This site poses a mixed problem. Greasy helix and strand surface lies beside lysines and aspartates, so a binder must bury nonpolar area while giving each charge a suitable partner, and exposed backbone offers further hydrogen bonds to whatever can reach them. The target is the cell division protein BolA from a Porticoccaceae bacterium, possibly one domain of it.

Target sequence: MNQNEINDLLNSNFKNSVIKVTLKDSYCNIFIASDQFKGLSKLKCQQLVYSYISEQIASGSIHAVDLKLMTLQEYRNEDSPK

The binder is an antibody Fv, numbered sequentially along each chain. Its starting form is the first parent, the design against which a candidate is compared until a better one replaces it.

Starting binder, heavy and light chains: VH: QVQLVQSGAEVKKPGASVKVSCKASGYTFTDHIMHWVRQAPGQGLEWMGRINTGSGTTKYAPRLQDRVTMTRDTSTSTVYMELSSLRSEDTAVYYCASYGVLTDYWGQGTTVTVSS VL: DVVMTQSPLSLPVTLGQPASISCKSSQSLVDGWDRTNLNWFQQRPGQSPRRLIYQIALRFPGVPDRFSGSGSGTDFTLKISRVEAEDVGVYYCLQLLEEADLFGQGTRLEIK

Folding the sequences together gives this model.
Amino acid sequence: MNQNEINDLLNSNFKNSVIKVTLKDSYCNIFIASDQFKGLSKLKCQQLVYSYISEQIASGSIHAVDLKLMTLQEYRNEDSPK
Amino acid sequence: QVQLVQSGAEVKKPGASVKVSCKASGYTFTDHIMHWVRQAPGQGLEWMGRINTGSGTTKYAPRLQDRVTMTRDTSTSTVYMELSSLRSEDTAVYYCASYGVLTDYWGQGTTVTVSS
Amino acid sequence: DVVMTQSPLSLPVTLGQPASISCKSSQSLVDGWDRTNLNWFQQRPGQSPRRLIYQIALRFPGVPDRFSGSGSGTDFTLKISRVEAEDVGVYYCLQLLEEADLFGQGTRLEIK
């Protein structure tokens, strides 16, 4: 498992979206700005992301995932997302 | 089916060391993070550290980092936890565990008793 | 140092009634990141712990739907909608961090 595999899965499922993935020491950070989050609660946004990478998070090689999820409108309103 | 099988109970004197083994089966050993968690009598769970069984990279709880060493042997699918300079407060059940985002495998526990 | 604080530490509950357990992290969110790595474990008497909830609110496979998790930021809650006799045990929250995994002190649930 490497971050390119996760990045490719997310890009194939989040069209027209800003996606950044890092994987370090079994900790995965995922940033997504996407209109697919519009109208969803924070919990539902998280569940949507996990549904696209469910096989990867079911493996024991990823210890933790931290998420930063927003709509594209929210992204455009920020100076520098992190 | 996944199994984590630990070595048997140990009785040690203060100042000694103990090395507990944890043999994994039923999954690809090098794909997992292995944790060690201990529980003193009547107390809560205490995370001791983890080892990436593929790379051998470790991270230890700050309270224990001067006394704990975790290693693995990929040829036998076994993880080891060694705790040195034992004290009576190290008396506990020691668990190996593989818990990632969606995994939850625990060994049966190894009782280590430190008494003079 | 980051600590996870549970309340209450002892929770006597009448059979069939709801129960609620709080877990608070001393570390707040950074730069809008969600600390989704909050888990709840159950340890029945004489047994190894088992996972109930992962990612704050998602039930682990095989966990009854009377268990639910919620929360965000630093404040998290495990709820049992109707306590059953088999629910006796100690409940731990666990926060997964790069530097350390952090267990709460545990909440002992008893039937009164």

The structures are models, and every effect on binding described here is computed, not measured.

At the start, the light chain covers the strands and nearby helix: Trp33 lies across target Asn29 to Phe31 and Asp66 to Lys68, while Asp34 forms a salt bridge with target Lys42. The heavy chain covers the loop around target Gly60, with Val101 and Leu102 against target Ile57.

The first candidate carries heavy p.Val101Ile + p.Leu102Pro. Val101 rests on target Ile57, and Leu102 on Ile57 and Ala58. In comparison to the parent, the binder carrying both substitutions shows no real change in predicted affinity, and the parent stays. Ile101 now also reaches target Tyr50, but Pro102 keeps only Ala58, and heavy Ile33 loses its backbone hydrogen bond with Gly60. These gains and losses plausibly offset each other.

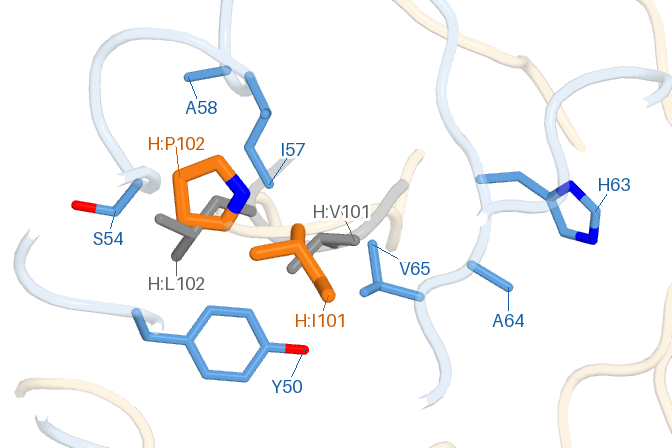
Heavy p.Val101Ile + p.Leu102Pro near target Tyr50, Ile57 and Ala58, with old side chains gray, new ones orange and target residues blue. Here and below, any dashes link polar atoms that lie close in one sampled model; only those that persist from model to model count as bonds in the text.

Next comes light p.Leu29Lys + p.Thr36Val. Leu29 has no lasting target contact; Thr36 sits against target Gln46 and Leu67 and hydrogen-bonds to Tyr50 and the backbone of Val65. For binding to the target, the pair is predicted to be beneficial, and this candidate becomes the parent. Val36 keeps only Leu67, Lys29 still touches nothing steadily, and the backbone of light Leu96 gains a hydrogen bond to Tyr27. Valine may suit Leu67, but the lost hydrogen bonds argue the other way, so the contacts do not settle the cause.

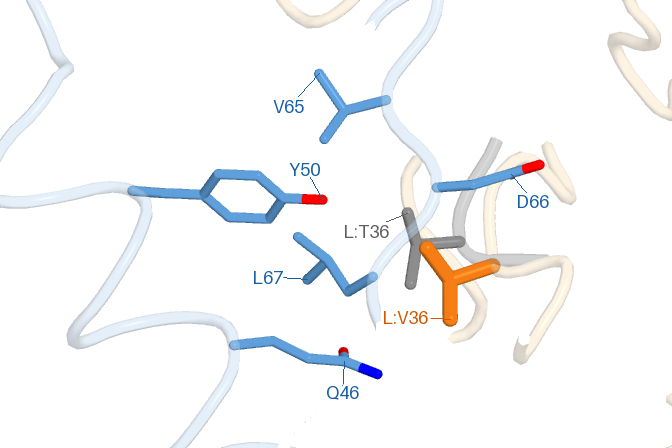
Light p.Thr36Val with target Gln46, Tyr50, Val65 and Leu67.

The following candidate combines light p.Trp33Phe + p.Leu97Arg. Trp33 spans target Asn29, Ile30, Phe31, Asp66, Leu67 and Lys68, while Leu97 grazes Tyr27. Against the parent, the pair is predicted to leave a poorer binder, and it is dropped. Phe33 no longer reaches Asp66 or Leu67, and Arg97 only grazes Tyr27 and His63. The smaller aromatic ring probably covers too little surface, though the arginine's share is unknown.

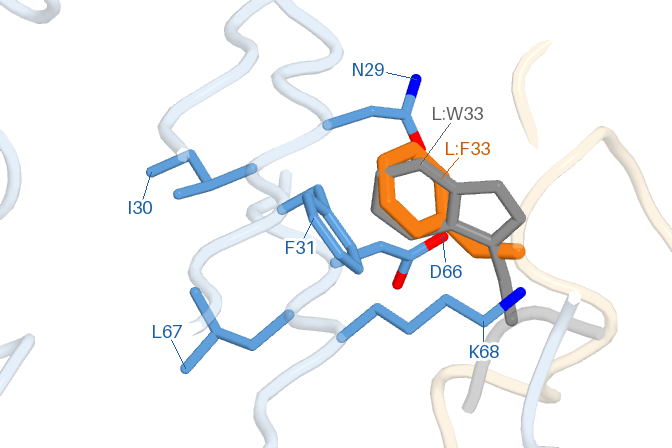
Light p.Trp33Phe over target Asn29, Ile30, Phe31, Asp66, Leu67 and Lys68.

Here heavy p.Thr57Ser + light p.Gly32Leu is examined. Thr57 lightly touches target Asp25, and Gly32 does the same to Lys68. Binding to the target is predicted to be diminished, so the parent is kept. Ser57 still brushes Asp25, but Leu32 makes no steady contact; nearby, light Arg35 loses its salt bridge with Asp66. Leucine's added bulk may disturb its neighbors, although the two changes are not separated.

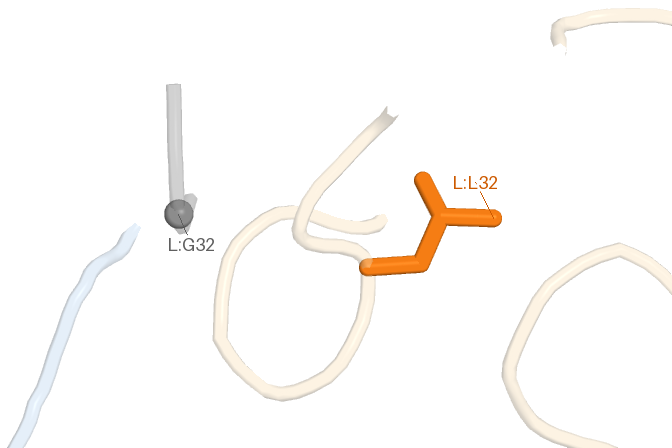
Light p.Gly32Leu, with the old binder laid onto the new pose and no target residue close enough to draw.

Another candidate pairs heavy p.Leu102Asn with light p.Gly32Ala. In this parent Leu102 rests on target Ala58, and Gly32 again only skims Lys68. Modeling suggests that, upon both substitutions, the binder loses affinity for the target; the parent stands. Asn102 remains on Ala58, and Ala32 even gains packing and a backbone hydrogen bond to Lys68. Elsewhere, light Leu58 leaves Leu43 and light Leu96 loses its bond to Tyr27. A polar asparagine is probably a poor match for nonpolar Ala58, but the pairing leaves this open.

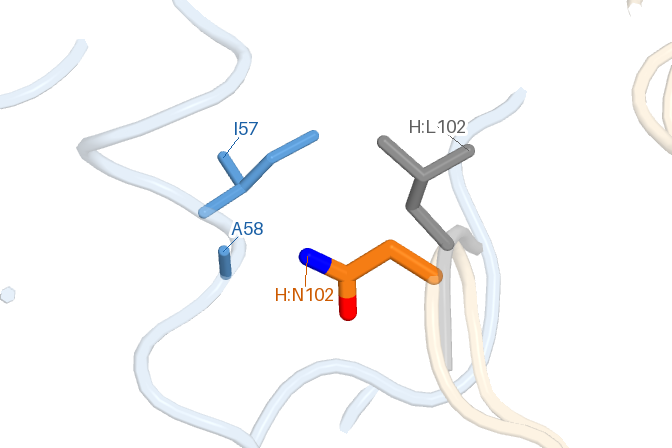
Heavy p.Leu102Asn beside target Ile57 and Ala58.

In CDR-H1, heavy p.Ile33Leu is tried alone, at a residue that sits against target Ser26. This substitution is predicted to leave binding to the target as it is, and the parent is unchanged. Leu33 touches His63 as well as Ser26, while the backbone hydrogen bond between heavy Asp31 and Ser61 disappears. The two side chains are alike in size and polarity, which probably explains the small effect.

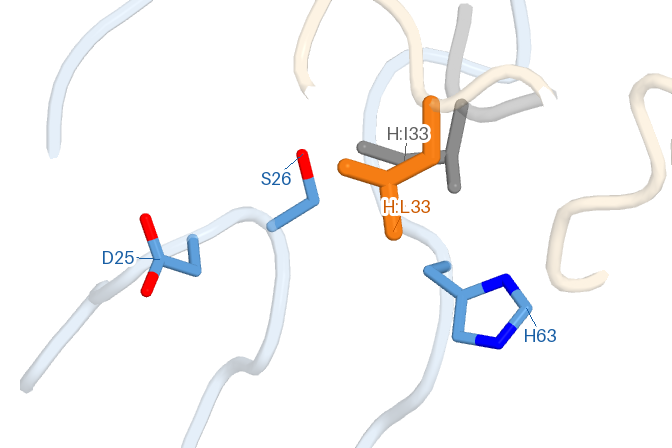
Heavy p.Ile33Leu near target Asp25, Ser26 and His63.

Heavy p.Asp31Lys reverses a charge at a residue whose backbone hydrogen-bonds with the backbone of target Ser61. In comparison to the parent, the binder carrying it shows no appreciable change in predicted affinity, and it is not carried forward. Lys31 loses that bond and merely skirts Gly60 and Ser61. Since the aspartate's link ran through its backbone, its side-chain charge probably matters little here.

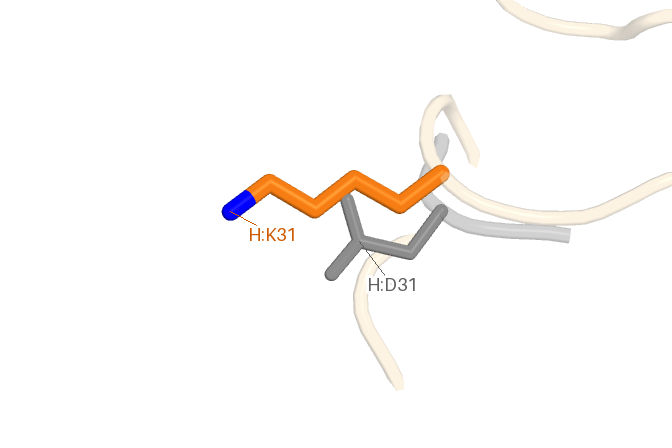
Heavy p.Asp31Lys, with no target residue close enough to draw.

Light p.Asn37Asp tests a residue that packs on target Ala64 and Val65 and hydrogen-bonds to Asp66 and the backbone of Val65. For binding to the target, this substitution is predicted to be harmful, and the parent remains. Asp37 keeps Ala64 and the bond to Val65's backbone but loses the one to Asp66. Two negative charges facing each other likely repel.

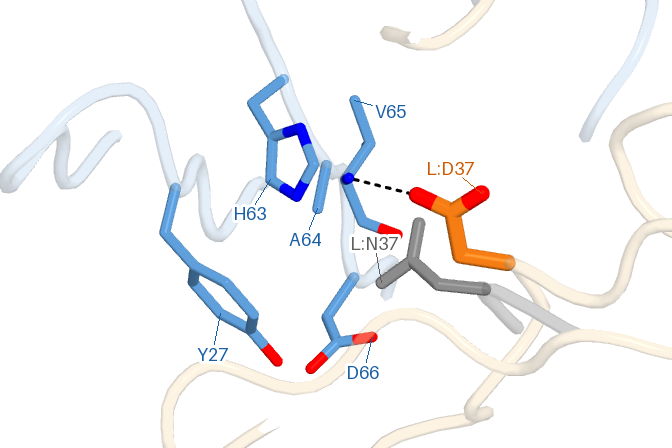
Light p.Asn37Asp with target Ala64, Val65 and Asp66.

Light p.Leu96Ile alters a residue that sits against target His63 and Ala64, its backbone hydrogen-bonded to Tyr27. Against the parent, it is predicted to leave a better binder, and it becomes the new parent. Ile96 keeps the Tyr27 bond and Ala64 but gives up His63, while heavy Leu102 regains Ile57. The side chains differ in shape rather than polarity, so a better fit is possible, but the contacts do not demonstrate one.

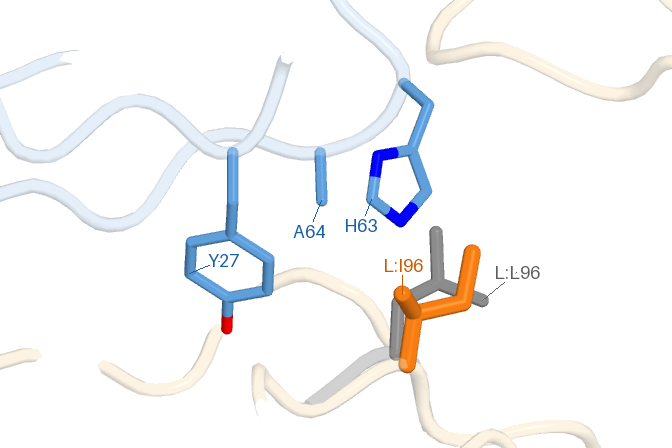
Light p.Leu96Ile near target Tyr27, His63 and Ala64.

Here light p.Glu98Gln is examined, at a residue that rests on target Tyr27. Binding to the target is predicted to be diminished by it, and the parent holds. Gln98 stays on Tyr27; farther off, heavy His35 gains contact with His63 while heavy Arg50 loses it. The substitution removes a negative charge, but the contacts do not show why that should matter.

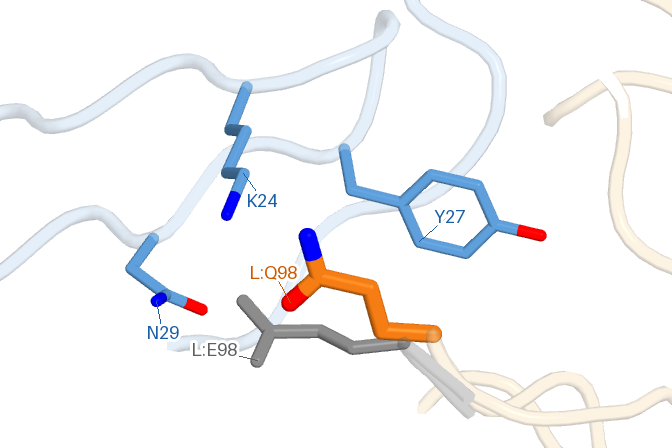
Light p.Glu98Gln with target Lys24, Tyr27 and Asn29.

Light p.Gly32Glu + p.Gln55Met follows. Gly32 barely meets target Lys68, whereas Gln55 packs on Tyr50 and hydrogen-bonds to it. Modeling suggests that, upon these substitutions, the binder loses affinity for the target, and the parent is retained. Glu32 does form a salt bridge with Lys68, and Met55 touches Tyr50 and Val65, but methionine cannot replace the side-chain hydrogen bond to Tyr50. That loss may outweigh the new charge pair.

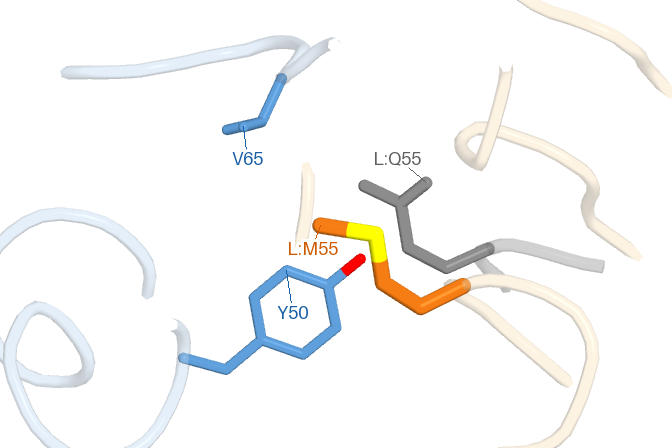
Light p.Gln55Met beside target Tyr50 and Val65.

In CDR-H3 and CDR-L3, heavy p.Leu102Ile + light p.Leu97Val are joined. Leu102 packs on target Ile57 and Ala58; Leu97 just brushes Tyr27. Together they are predicted to weaken binding to the target, and the parent stays. Both new residues keep their predecessors' contacts, so the local picture does not explain the loss. Nearby, heavy Val101 loses its backbone hydrogen bond with Ile62, and heavy Thr103 leaves Gly60.

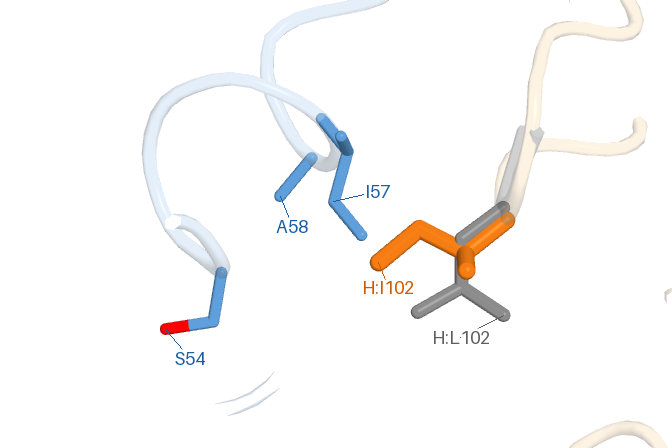
Heavy p.Leu102Ile near target Ile57 and Ala58.

A further candidate carries heavy p.Arg50Ser + light p.Asn37Met. Arg50 packs on target His63; Asn37 sits on Ala64 and Val65 and hydrogen-bonds to Tyr27, Asp66 and the backbone of Val65. In comparison to the parent, this binder shows a large predicted loss of affinity, and it is rejected. The model places neither new residue reliably, so no new contacts can be read. Methionine's side chain cannot supply asparagine's hydrogen bonds, a likely part of the problem, but the serine may contribute too.

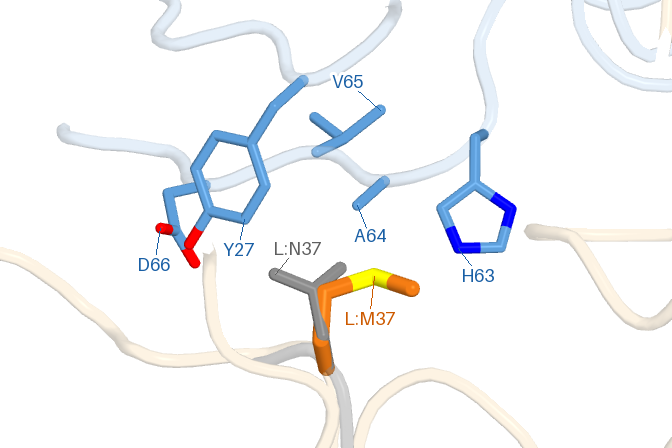
Light p.Asn37Met with target Tyr27, Ala64, Val65 and Asp66.

Four heavy-chain substitutions come together in p.His35Thr + p.Asn52Phe + p.Thr53Ala + p.Tyr99His. His35 and Tyr99 skim target His63, Asn52 skims Asp25 and Ser26, and Thr53 has no steady contact. For binding to the target, the set is predicted to be beneficial, and it becomes the parent. Phe52 now packs on Asp25 and Ser26, the backbone of His99 hydrogen-bonds to His63, and heavy Ser55 and Thr57 both hydrogen-bond to Asp25. The larger Phe52 plausibly buries more surface, but no single substitution can claim the gain.

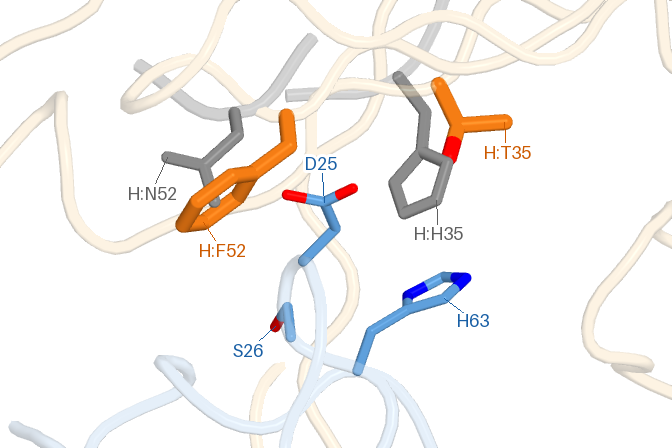
Heavy p.Asn52Phe and p.His35Thr near target Asp25, Ser26 and His63.

Heavy p.Arg50Asn + p.Leu102Glu joins light p.Trp33Phe + p.Asp101Gln. Arg50 packs on target His63, Leu102 on Ile57 and Ala58, and Trp33 on its broad strand surface, while Asp101 scarcely meets His63. Against the parent, the combination is predicted to leave a far poorer binder, and it is not adopted. None of the four new residues is placed dependably. A charged glutamate is probably unwelcome beside Ile57 and Ala58, but the four effects cannot be separated.

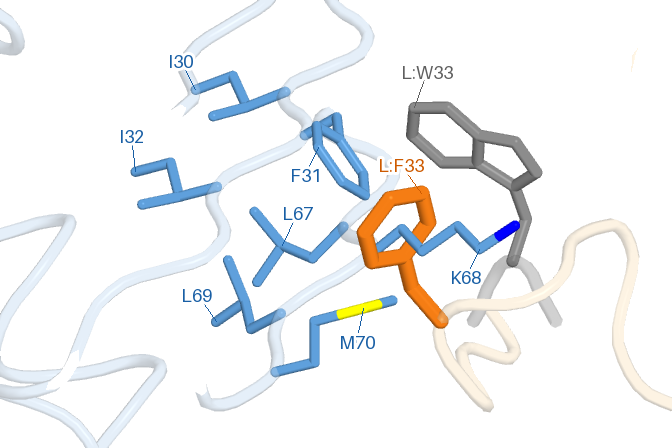
Light p.Trp33Phe, with the variant laid onto the parent's pose, near target Ile30, Phe31, Leu67 and Lys68.

The overall best is therefore the parent with light p.Leu29Lys + p.Thr36Val + p.Leu96Ile and heavy p.His35Thr + p.Asn52Phe + p.Thr53Ala + p.Tyr99His. It is predicted to bind far better than the starting design, through an interface modelled with moderate confidence.

Final binder, heavy and light chains: VH: QVQLVQSGAEVKKPGASVKVSCKASGYTFTDHIMTWVRQAPGQGLEWMGRIFAGSGTTKYAPRLQDRVTMTRDTSTSTVYMELSSLRSEDTAVYYCASHGVLTDYWGQGTTVTVSS VL: DVVMTQSPLSLPVTLGQPASISCKSSQSKVDGWDRVNLNWFQQRPGQSPRRLIYQIALRFPGVPDRFSGSGSGTDFTLKISRVEAEDVGVYYCLQILEEADLFGQGTRLEIK

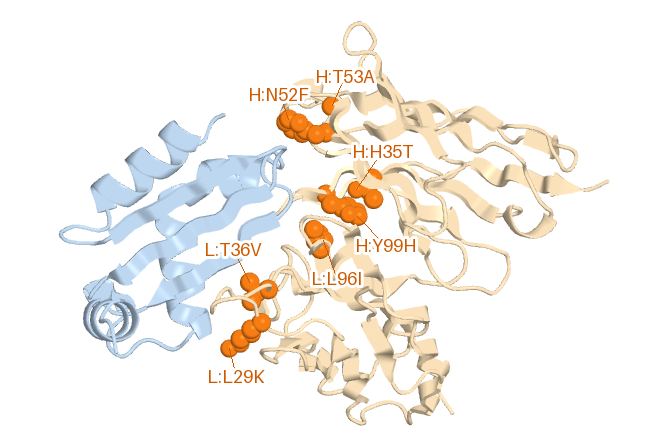
The whole final complex, with the target pale blue, the binder pale orange and the side chains that differ from the start as orange spheres.

The predictions favor a light chain that keeps a broad aromatic at Trp33, over the strands and Lys68; phenylalanine accompanies a loss both times, though never alone. Asn37 should stay neutral and able to hydrogen-bond: aspartate alone is worse, and methionine falls in a much worse pair. Glu98 is best left as it is, for reasons the contacts do not reveal, and isoleucine is favored at position 96. Gly32 is best kept, since leucine, alanine and glutamate all appear in weaker pairs, even when they gain contact with Lys68. Asp34, untested, pairs with Lys42 and is sensible to preserve.

On the heavy chain, Leu102 wants to remain nonpolar against Ile57 and Ala58. Asparagine, isoleucine and glutamate all accompany losses there, while proline is neutral alongside Val101Ile, so shape may matter too. Arg50, against His63, is worth keeping: both replacements occur in much weaker combinations. Phe52, with Ser55 and Thr57 near Asp25, belongs to a favorable set whose parts remain untested singly. Positions 31 and 33 look tolerant, at least to lysine and leucine respectively. Above all, avoid placing negative charge against Asp66, shrinking the aromatic surface over the strands, or assuming that one new contact guarantees a better binder.